# Editing an antibody against a Paenibacillus PqqD family chaperone

The target is a PqqD family chaperone of lasso peptide biosynthesis from Paenibacillus. Its site combines strands, an acidic loop and a neighbouring helical surface.

Target sequence: MAANTAITSTDKIIQAQGGLVTDMDGEKVMMSITNGKYYSLGEVGSRIWELAASPVSMEDIVSALLQEYEVDPAACRTEVAMFLEQLRREGLIHVAPAERL

Starting antibody Fv: VH: QVQLVQSGAEVKKTGSSVKVSCKASGYTLIYFNVHWVRQAPGQALEWMGHFRSYSSEAKYNDKFKGRVTLTVDRSMSTAYMELSSLRSEDTAMYYCKTEELTTDYWGQGTMVTVSS VL: DIVMTQSPDSLAVSLGERATINCKSSQSLFSSKNNINGLTWYQQKPGQPPKLLIYWGSNRASGVPDRFSGSGSGTDFTLTISSLQAEDVAVYYCQNLYSSPRTFGQGTKVEIK

Structure prediction before any mutation:
């Protein structure tokens, strides 16, 4: 039985392929040439995407957001995890255990 | 799946204020903008403004000339739209909405009726 | 403010036939910087909130049937329903996402002939 494991705080995340992020009247939008789709990221989503340009842990993404923005830490961890899982489902990021790096 | 549940219908007098709530479930409002759109009976949709949850900044349609205040309570996962100095032409269905990657989510609407 | 003008205001189409709705903006919605059109299409049925159909000019939203397509650029945009179904009876709106205020068109009512 293959388990679909949740992303852990120490897993390493990286952009799977380059996406073009743009700002249209304050709306952050990413175009994925590979998927042939546009994605609404928002400002936080865009920031998470930027952080994943190099290998980064979910823990470090959360830490960066908490330093940059006034948000509840528990909510931030939950929302980052949910957003990263959505990106993984779309094939926009790779997730690997820290040990494999 | 995101659900947006709005507060119930309101009947208000001209000159008063109304505050409509929009509670998110299954997802918080931290990472996406919350938009407010209204629709007078039998008329087109009208964009009122949005609140950028991340920066905690609002942008408004100047048509409302500072009568609209948009806020978010992150601990309650709830967005609010307050419209002051109500006029009869403010009678409308008020919607909150947000988006996620390839779709958007709308609240069920809150009817606000303004009478003298 | 960018004025969004839809045509026709209403149309009646036989089941299985093509419905075409036009949207014209008073200013270009094309961003050459971003290579994208700031235009969205919505469907609204009576008593319901709007439903996203097409975003950024031509991208079909998740769960939207293939019979819906968006085309056009700049100031002239088209929503096409290639084979009208009974459940497609609704009012359709275009919306400017290029700049604030994010104005909507006046709507186009689609009915079964």
């Amino acid at each position: 039985m293959a388990a679909n494991t949740a992303i852990t705080s120490t897993d390493k995340i990286i952009q799977a392929q380059g996406g073009l992020v743009t700002d249209m009247d304050g709306e952050k939008v990413m175009m994925s040439i590979t998927n042939g789709k546009y994605y609404s990221l928002g400002e936080v989503g865009s920031r998470i995407w930027e952080l994943a340009a190099s290998p980064v842990s979910m823990e470090d993404i959360v830490s960066a957001l908490l330093q940059e923005y006034e948000v509840d830490p528990a909510a931030c961890r939950t929302e980052v995890a949910m957003f990263l899982e959505q990106l993984r489902r779309e094939g926009l990021i790779h997730v690997a255990p820290a040990e494999r790096l | 799946q995101v659900q947006l549940v709005q507060s119930g219908a309101e009947v208000k007098k001209t000159g008063s204020s109304v505050k409509v709530s929009c509670k998110a479930s299954g997802y918080t409002l931290i990472y996406f903008n919350v938009h407010w759109v209204r629709q007078a009976p039998g008329q087109a949709l009208e964009w009122m403004g949005h609140f950028r949850s991340y920066s905690s900044e609002a942008k408004y349609n100047d048509k409302f000339k500072g009568r609209v205040t948009l806020t978010v309570d992150r601990s309650m996962s709830t967005a609010y739209m307050e419209l002051s100095s109500l006029r009869s032409e403010d009678t409308a269905m008020y919607y909150c909405k947000t988006e996620e990657l390839t779709t958007d989510y709308w609240g069920q609407g809150t009817m606000v009726t303004v009478s003298s | 403010d960018i004025v969004m003008t839809q045509s026709p205001d209403s149309l009646a189409v036989s089941l299985g036939e093509r419905a075409t709705i036009n949207c014209k903006s008073s200013q270009s919605l094309f961003s050459s910087k971003n290579n994208i059109n700031g235009l969205t299409w919505y469907q609204q049925k009576p008593g319901q909130p709007p439903k996203l159909l097409i975003y950024w000019g031509s991208n079909r939203a998740s769960g939207v049937p293939d019979r819906f397509s968006g085309s056009g650029s700049g100031t002239d945009f088209t929503l096409t329903i290639s084979s009208l179904q009974a459940e497609d009876v609704a009012v359709y709106y275009c919306q400017n996402l290029y700049s604030s205020p994010r104005t909507f068109g006046q709507g186009t009512k689609v009915e079964i002939k």

Binder residues carry H: for the heavy chain or L: for the light chain, and target residues have no prefix. Numbering is sequential along each chain. The target's strands present Met24, Glu27, Tyr38, Tyr39 and Ser40, the acidic loop holds Asp25, and the helices supply Glu43, Val44, Glu79 and Phe83.

All structures and outcomes here are computed predictions, untested by experiment. Each step is compared with the working design, the best so far, and its edits are kept only if it comes out ahead.

## Step 1: L:Ile36Tyr

L:Ile36Tyr is predicted to weaken binding. This CDR-L1 isoleucine rests against Met24 and Tyr38. The variant cannot be placed reliably, so crowding by the larger ring is only a possible explanation.

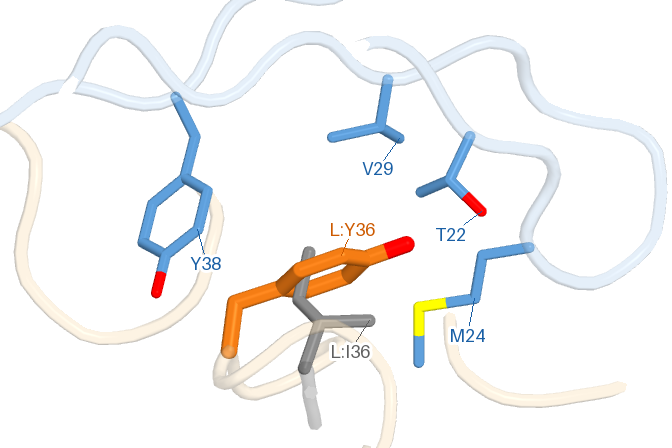
L:Ile36Tyr near Met24, Val29 and Tyr38, with the old side chain gray, the new one orange and target residues blue. Here and below, any dashes link polar atoms that lie close in one sampled model; the discussion ignores those that don't recur across predictions.

## Step 2: H:Glu99Thr

H:Glu99Thr comes out ahead in the prediction and joins the working design. The CDR-H3 glutamate touches Ser40 but lies close to Glu27, another negative charge. Neutral threonine keeps the Ser40 contact and probably helps by removing that repulsion. Elsewhere, hydrogen bonds form from H:Ser55 to Glu43 and from the L:Asn35 backbone to Tyr38, while L:Asn34 loses its bond to Asp23.

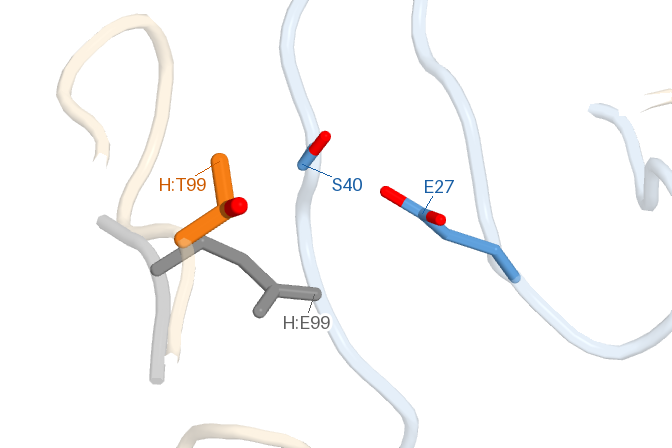
H:Glu99Thr beside Glu27 and Ser40.

## Step 3: L:Gly38Tyr

With L:Gly38Tyr, predicted binding is greatly reduced. This CDR-L1 glycine only grazes Met24, and the variant has no dependable modelled arrangement. A glycine need not mark an empty pocket, and there may be no room here for a ring.

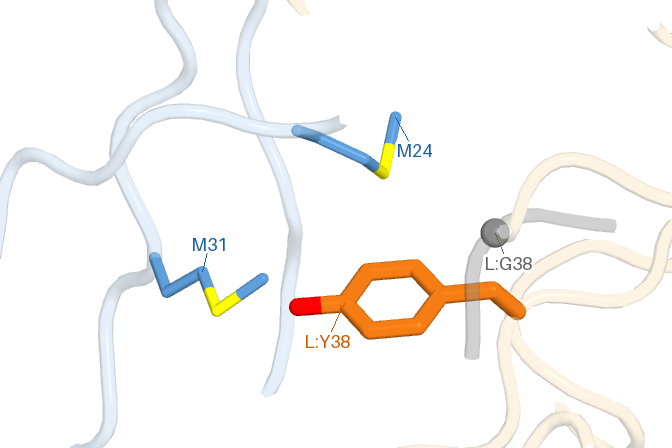
L:Gly38Tyr with Met24 and Met31.

## Step 4: H:Thr28Ser

H:Thr28Ser leaves predicted binding essentially unchanged, so threonine stays. In CDR-H1, threonine leans on Glu79 and hydrogen-bonds to it, whereas serine bonds through its backbone. A new bond between H:His35 and Glu27 may offset the lost packing.

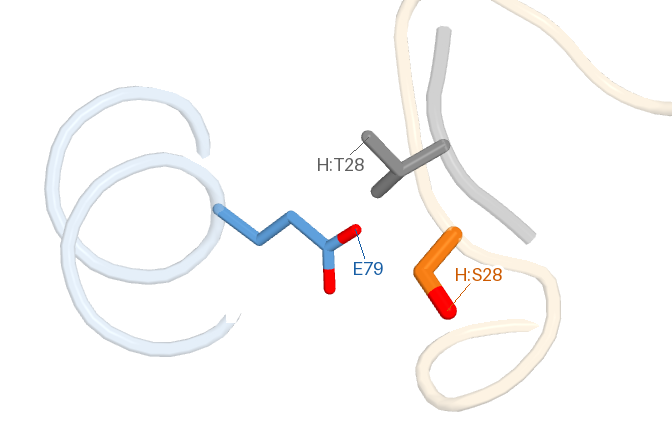
H:Thr28Ser next to Glu79.

## Step 5: L:Ser100Tyr

L:Ser100Tyr is predicted to be tolerated, without gain. Both residues hydrogen-bond to Asp25 from CDR-L3, and tyrosine also lies against it. Other contacts appear, but the salt bridge between H:Lys59 and Asp25 disappears, suggesting an even trade.

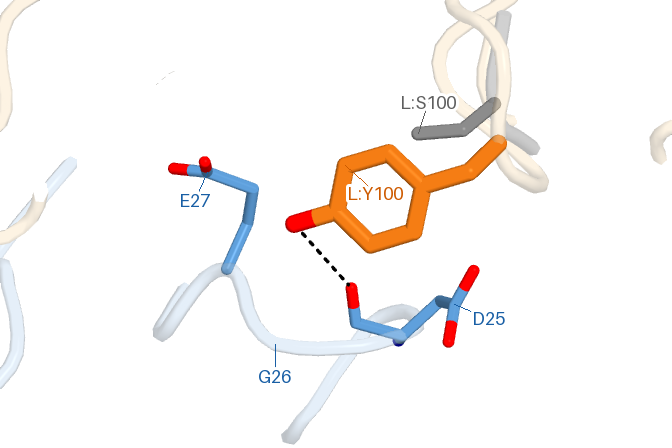
L:Ser100Tyr with Asp25, Gly26 and Glu27.

## Step 6: H:Leu101His + L:Trp56Met

H:Leu101His + L:Trp56Met is expected to reduce affinity. The CDR-H3 leucine contacts Tyr39 and Gln86, and its backbone bonds to that of Ser40. The CDR-L2 tryptophan covers Met24, Glu27, Val29 and Tyr38. No trustworthy placement emerges for the variant; histidine's polarity, the loss of the broad indole ring, or both could be responsible.

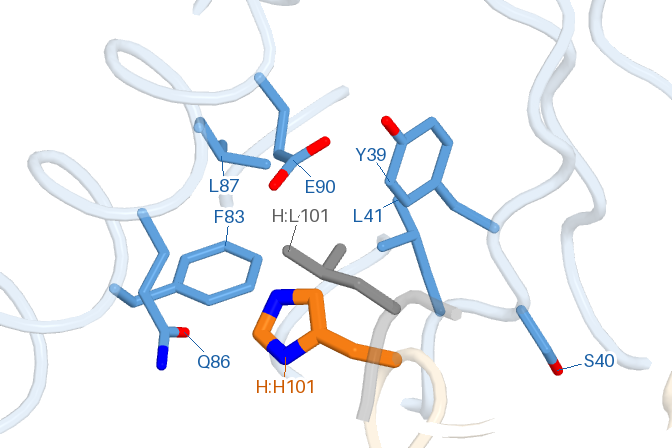
H:Leu101His among Tyr39, Ser40, Phe83 and Gln86.

## Step 7: H:Tyr31Trp + H:Leu101Phe

H:Tyr31Trp + H:Leu101Phe is predicted to strengthen binding, and both edits are carried forward. In CDR-H1, tryptophan retains tyrosine's contacts with Val44 and Glu79, reaches Ile48 and Val80, and hydrogen-bonds to Glu79. Phenylalanine preserves leucine's contacts and adds Leu41, Phe83, Leu87 and Glu90. Fuller coverage of hydrophobic helical surface plausibly explains the gain, though neither edit can be credited alone.

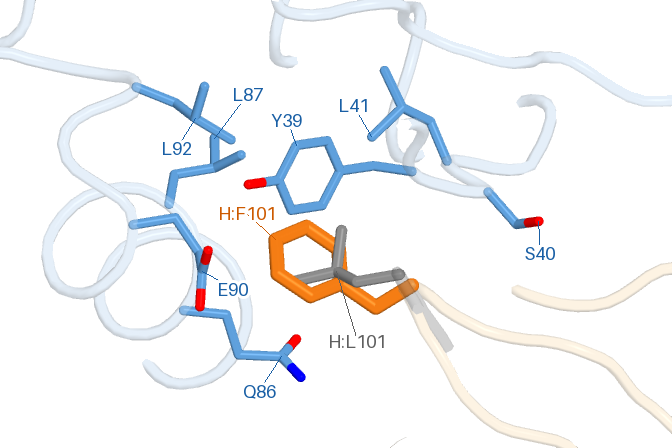
H:Leu101Phe with Tyr39, Leu41, Gln86 and Leu87.

## Step 8: H:Tyr54Pro + L:Tyr98Ile

H:Tyr54Pro + L:Tyr98Ile comes out about level in the prediction. In CDR-H2, proline maintains the contacts with Glu43 and Tyr69 and adds Val44. In CDR-L3, tyrosine's packing against Met24 gives way to a glancing touch, and elsewhere H:His35 loses its bond to Glu27. Gains and losses may cancel.

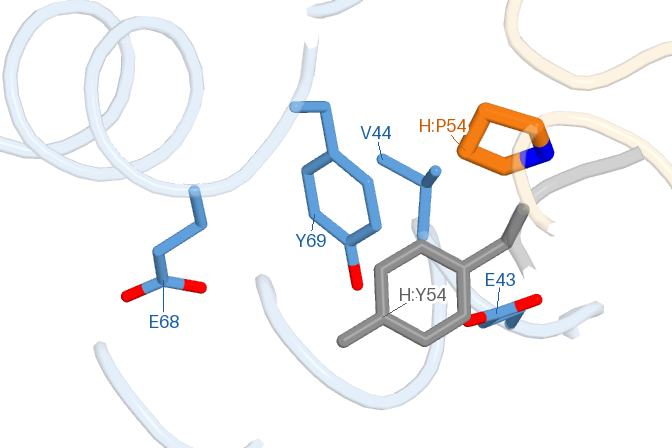
H:Tyr54Pro near Glu43, Val44 and Tyr69.

## Step 9: H:Tyr27Asn

Predicted binding is about the same after H:Tyr27Asn. The CDR-H1 tyrosine meets Glu79 and Met82, while asparagine reaches only Met82. The ring therefore seems dispensable in this working design.

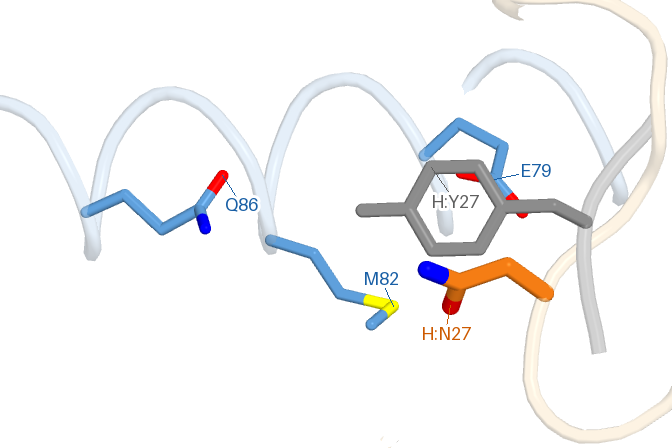
H:Tyr27Asn alongside Glu79, Met82 and Gln86.

## Step 10: H:Asn33Glu

H:Asn33Glu comes out behind in the prediction. The CDR-H1 asparagine hydrogen-bonds to Glu27. Glutamate touches Glu43 but replaces that bond with a nearby like charge, and Glu27 also loses its H:His35 bond and its packing with L:Arg102. As in step 2, an acid beside Glu27 appears unfavorable.

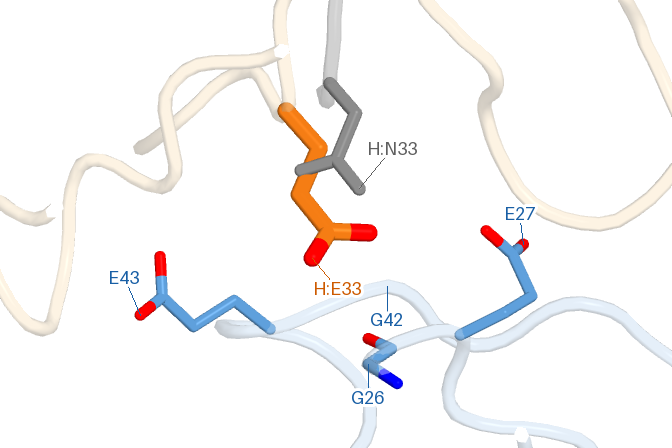
H:Asn33Glu with Gly26, Glu27 and Glu43.

## Step 11: H:Thr28His + H:Phe101Gly

H:Thr28His + H:Phe101Gly is predicted to be damaging. Both positions keep their backbone hydrogen bonds, but threonine's side-chain hold on Glu79 goes, as does all of phenylalanine's packing. The vacated hydrophobic surface is a likely cost, although histidine may contribute too.

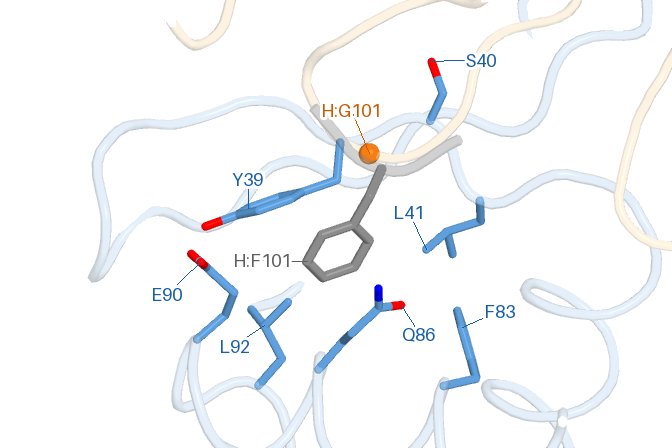
H:Phe101Gly among Tyr39, Ser40, Leu41, Phe83 and Gln86.

## Step 12: H:Glu100Leu

H:Glu100Leu is expected to enhance affinity and enters the working design. By now this CDR-H3 glutamate only brushes Ser40 and Gln86, and leucine is similarly peripheral to Ser40, Leu41 and Phe83. Elsewhere, the H:Tyr54 backbone gains a bond to Glu43 and some packing is lost. The contacts do not clearly explain the result; shedding negative charge near an acidic site may help.

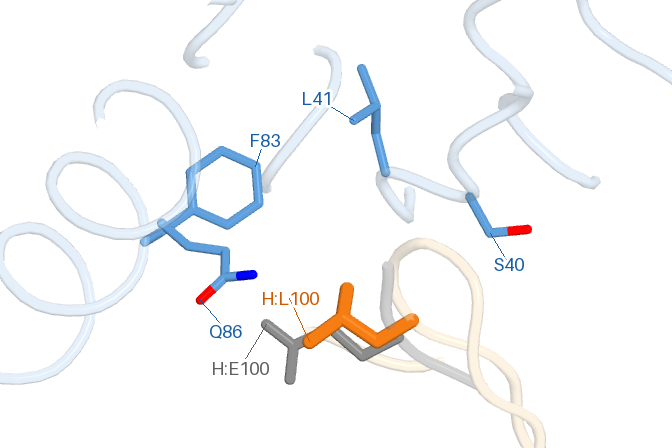
H:Glu100Leu near Ser40, Leu41, Phe83 and Gln86.

## Step 13: H:Phe101Leu + L:Gly38Asn

H:Phe101Leu + L:Gly38Asn is predicted to be tolerated but no better, so neither edit is kept. Leucine gives up Leu87 while retaining Tyr39, Phe83, Gln86 and the Ser40 backbone bond. Asparagine, like glycine, scarcely meets Met24, suggesting that position L:38 can accept a modest side chain.

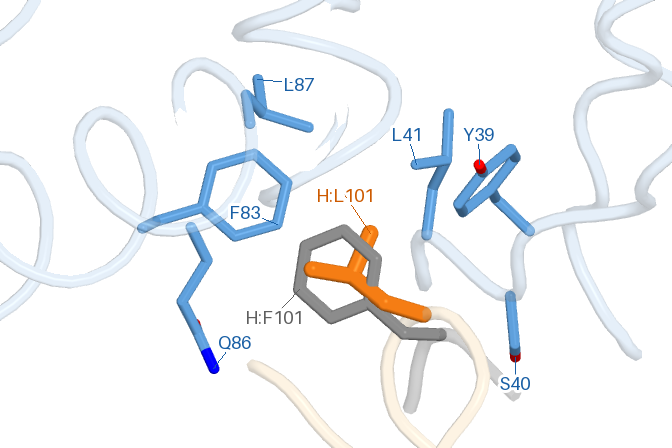
H:Phe101Leu with Tyr39, Phe83, Gln86 and Leu87.

## Step 14: L:Asn34Tyr + L:Gly38Trp

L:Asn34Tyr + L:Gly38Trp falls far behind in the prediction. Tyrosine preserves asparagine's contacts with Thr22 and adds Leu20 and Met31, while tryptophan presses against Met24 and Met31. However, L:Ser31 loses Met24, and L:Ile36 loses Met24 and Tyr38. Together with step 3, this suggests that bulk at L:38 displaces CDR-L1, though the pair is not separated. New contacts can come at their neighbours' expense.

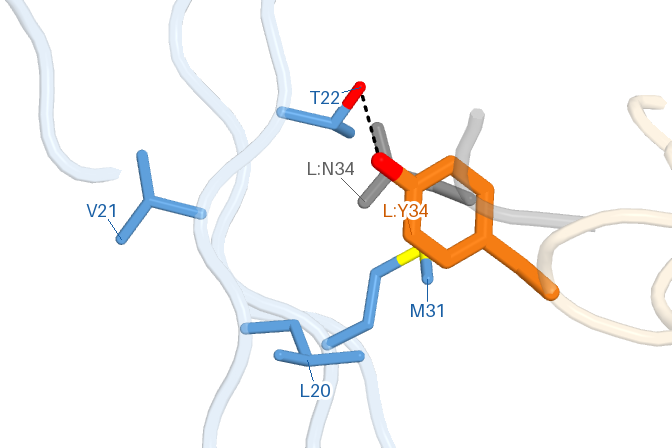
L:Asn34Tyr beside Leu20, Thr22 and Met31.

## Step 15: H:Ile30Tyr + H:Arg52Asn

With H:Ile30Tyr + H:Arg52Asn, predicted binding is effectively unchanged. In CDR-H1, tyrosine keeps Val71 and exchanges Tyr69 for Val44, while neighbouring H:Trp31 loses Val80. In CDR-H2, arginine and asparagine both merely skim Gly26 and Glu43. Contacts seem to be redistributed without net benefit.

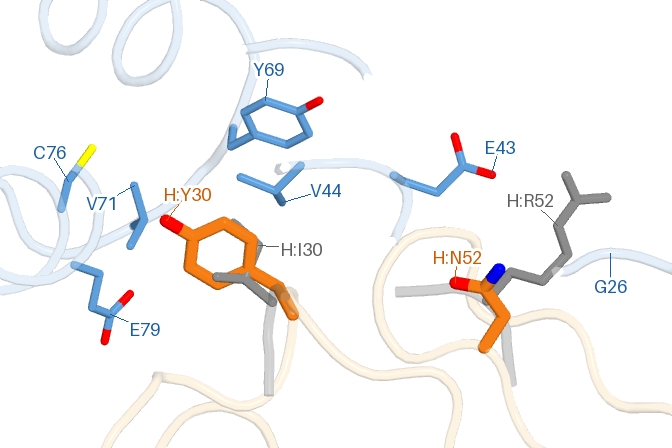
H:Ile30Tyr + H:Arg52Asn with Gly26, Glu43, Val44, Tyr69 and Val71.

## Step 16: H:Tyr54Ala + H:Phe101Leu

H:Tyr54Ala + H:Phe101Leu is predicted to be advantageous, and both edits are kept. Alanine still contacts Glu43 and Tyr69; the position's backbone bond to Glu43 is lost, but H:Ser55 gains a bond to that residue. Leucine again gives up Leu87. Since leucine brings no gain in step 13, a better CDR-H2 fit with alanine is plausible, but neither step isolates an edit.

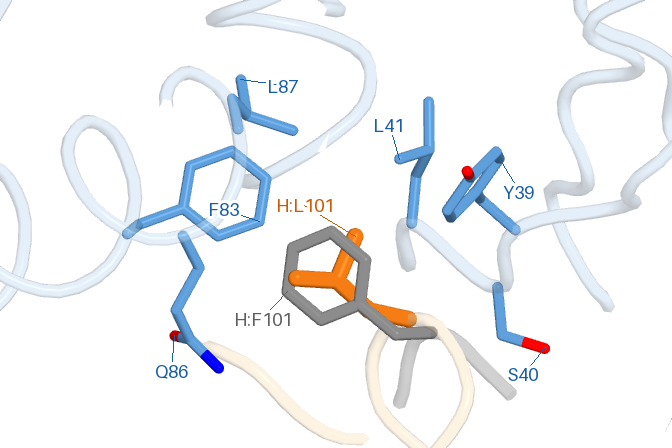
H:Phe101Leu near Tyr39, Ser40, Phe83 and Leu87.

## Step 17: H:Trp31Tyr + L:Arg102Asp

H:Trp31Tyr + L:Arg102Asp is expected to reduce affinity sharply. Tyrosine loses tryptophan's reach to Ile48, Val80 and Phe83 and its hydrogen bond to Glu79. In CDR-L3, arginine forms salt bridges with Asp25 and Glu27 and bonds to the backbone of Met24 and Asp25. Aspartate forfeits these and sets a negative charge beside Asp25. Both edits probably contribute.

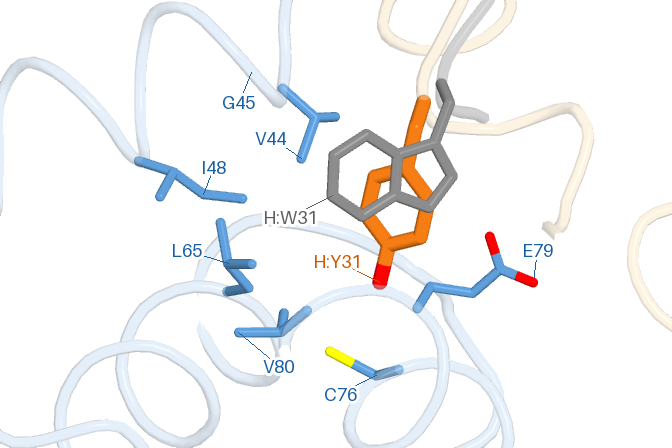
H:Trp31Tyr among Val44, Ile48, Glu79 and Val80.

## Step 18: L:Asn34Val + L:Asn59Ser

L:Asn34Val + L:Asn59Ser roughly ties with the working design in the prediction. Valine touches Leu20 and Thr22 but lacks asparagine's Thr22 hydrogen bond and Met24 contact. In CDR-L2, the shorter serine largely withdraws from Tyr38. These asparagine contacts appear replaceable.

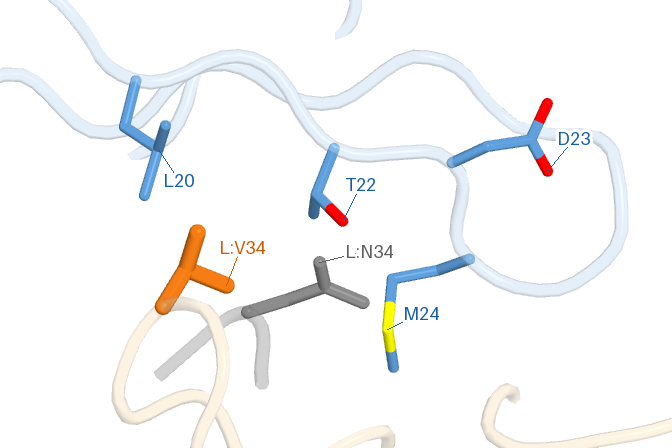
L:Asn34Val with Leu20, Thr22 and Met24.

## The resulting design

The best design carries H:Tyr31Trp + H:Tyr54Ala + H:Glu99Thr + H:Glu100Leu, with H:101 back at leucine and the light chain unchanged. Its predicted binding is greatly improved over the start, and its interface is modelled with confidence.

Final sequence: VH: QVQLVQSGAEVKKTGSSVKVSCKASGYTLIWFNVHWVRQAPGQALEWMGHFRSASSEAKYNDKFKGRVTLTVDRSMSTAYMELSSLRSEDTAMYYCKTTLLTTDYWGQGTMVTVSS VL: DIVMTQSPDSLAVSLGERATINCKSSQSLFSSKNNINGLTWYQQKPGQPPKLLIYWGSNRASGVPDRFSGSGSGTDFTLTISSLQAEDVAVYYCQNLYSSPRTFGQGTKVEIK

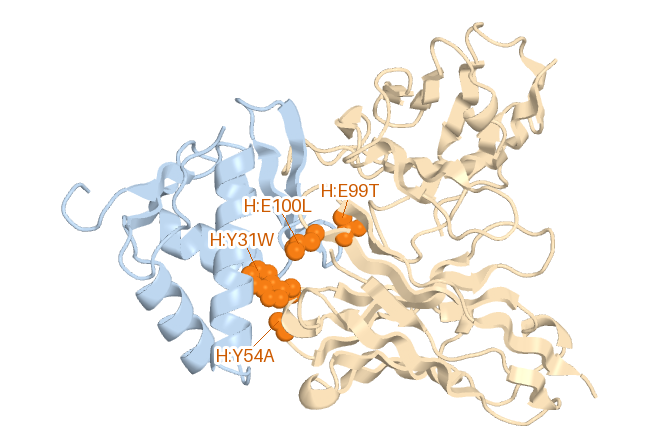
The whole final complex, with the target pale blue, the binder pale orange and side chains that differ from the start as orange spheres.

## What this target wants from a binder

Around Asp25 and Glu27, the predictions favor positive or neutral polar partners: arginine at L:102, asparagine at H:33 and threonine at H:99. They also prefer leucine to glutamate at H:100.

Against the helices, the favored designs have tryptophan at H:31 and a hydrophobic side chain, leucine or phenylalanine, at H:101, whose backbone bonds to Ser40. A small residue suffices at H:54. Over Met24 and Tyr38, they retain the hydrophobic cover of L:Ile36 and L:Trp56, with a small residue at L:38.

The predictions argue against acids facing Asp25 or Glu27, tyrosine at L:36 and large rings at L:38. Less certainly, because the evidence comes from paired edits, they also disfavor histidine or glycine at H:101.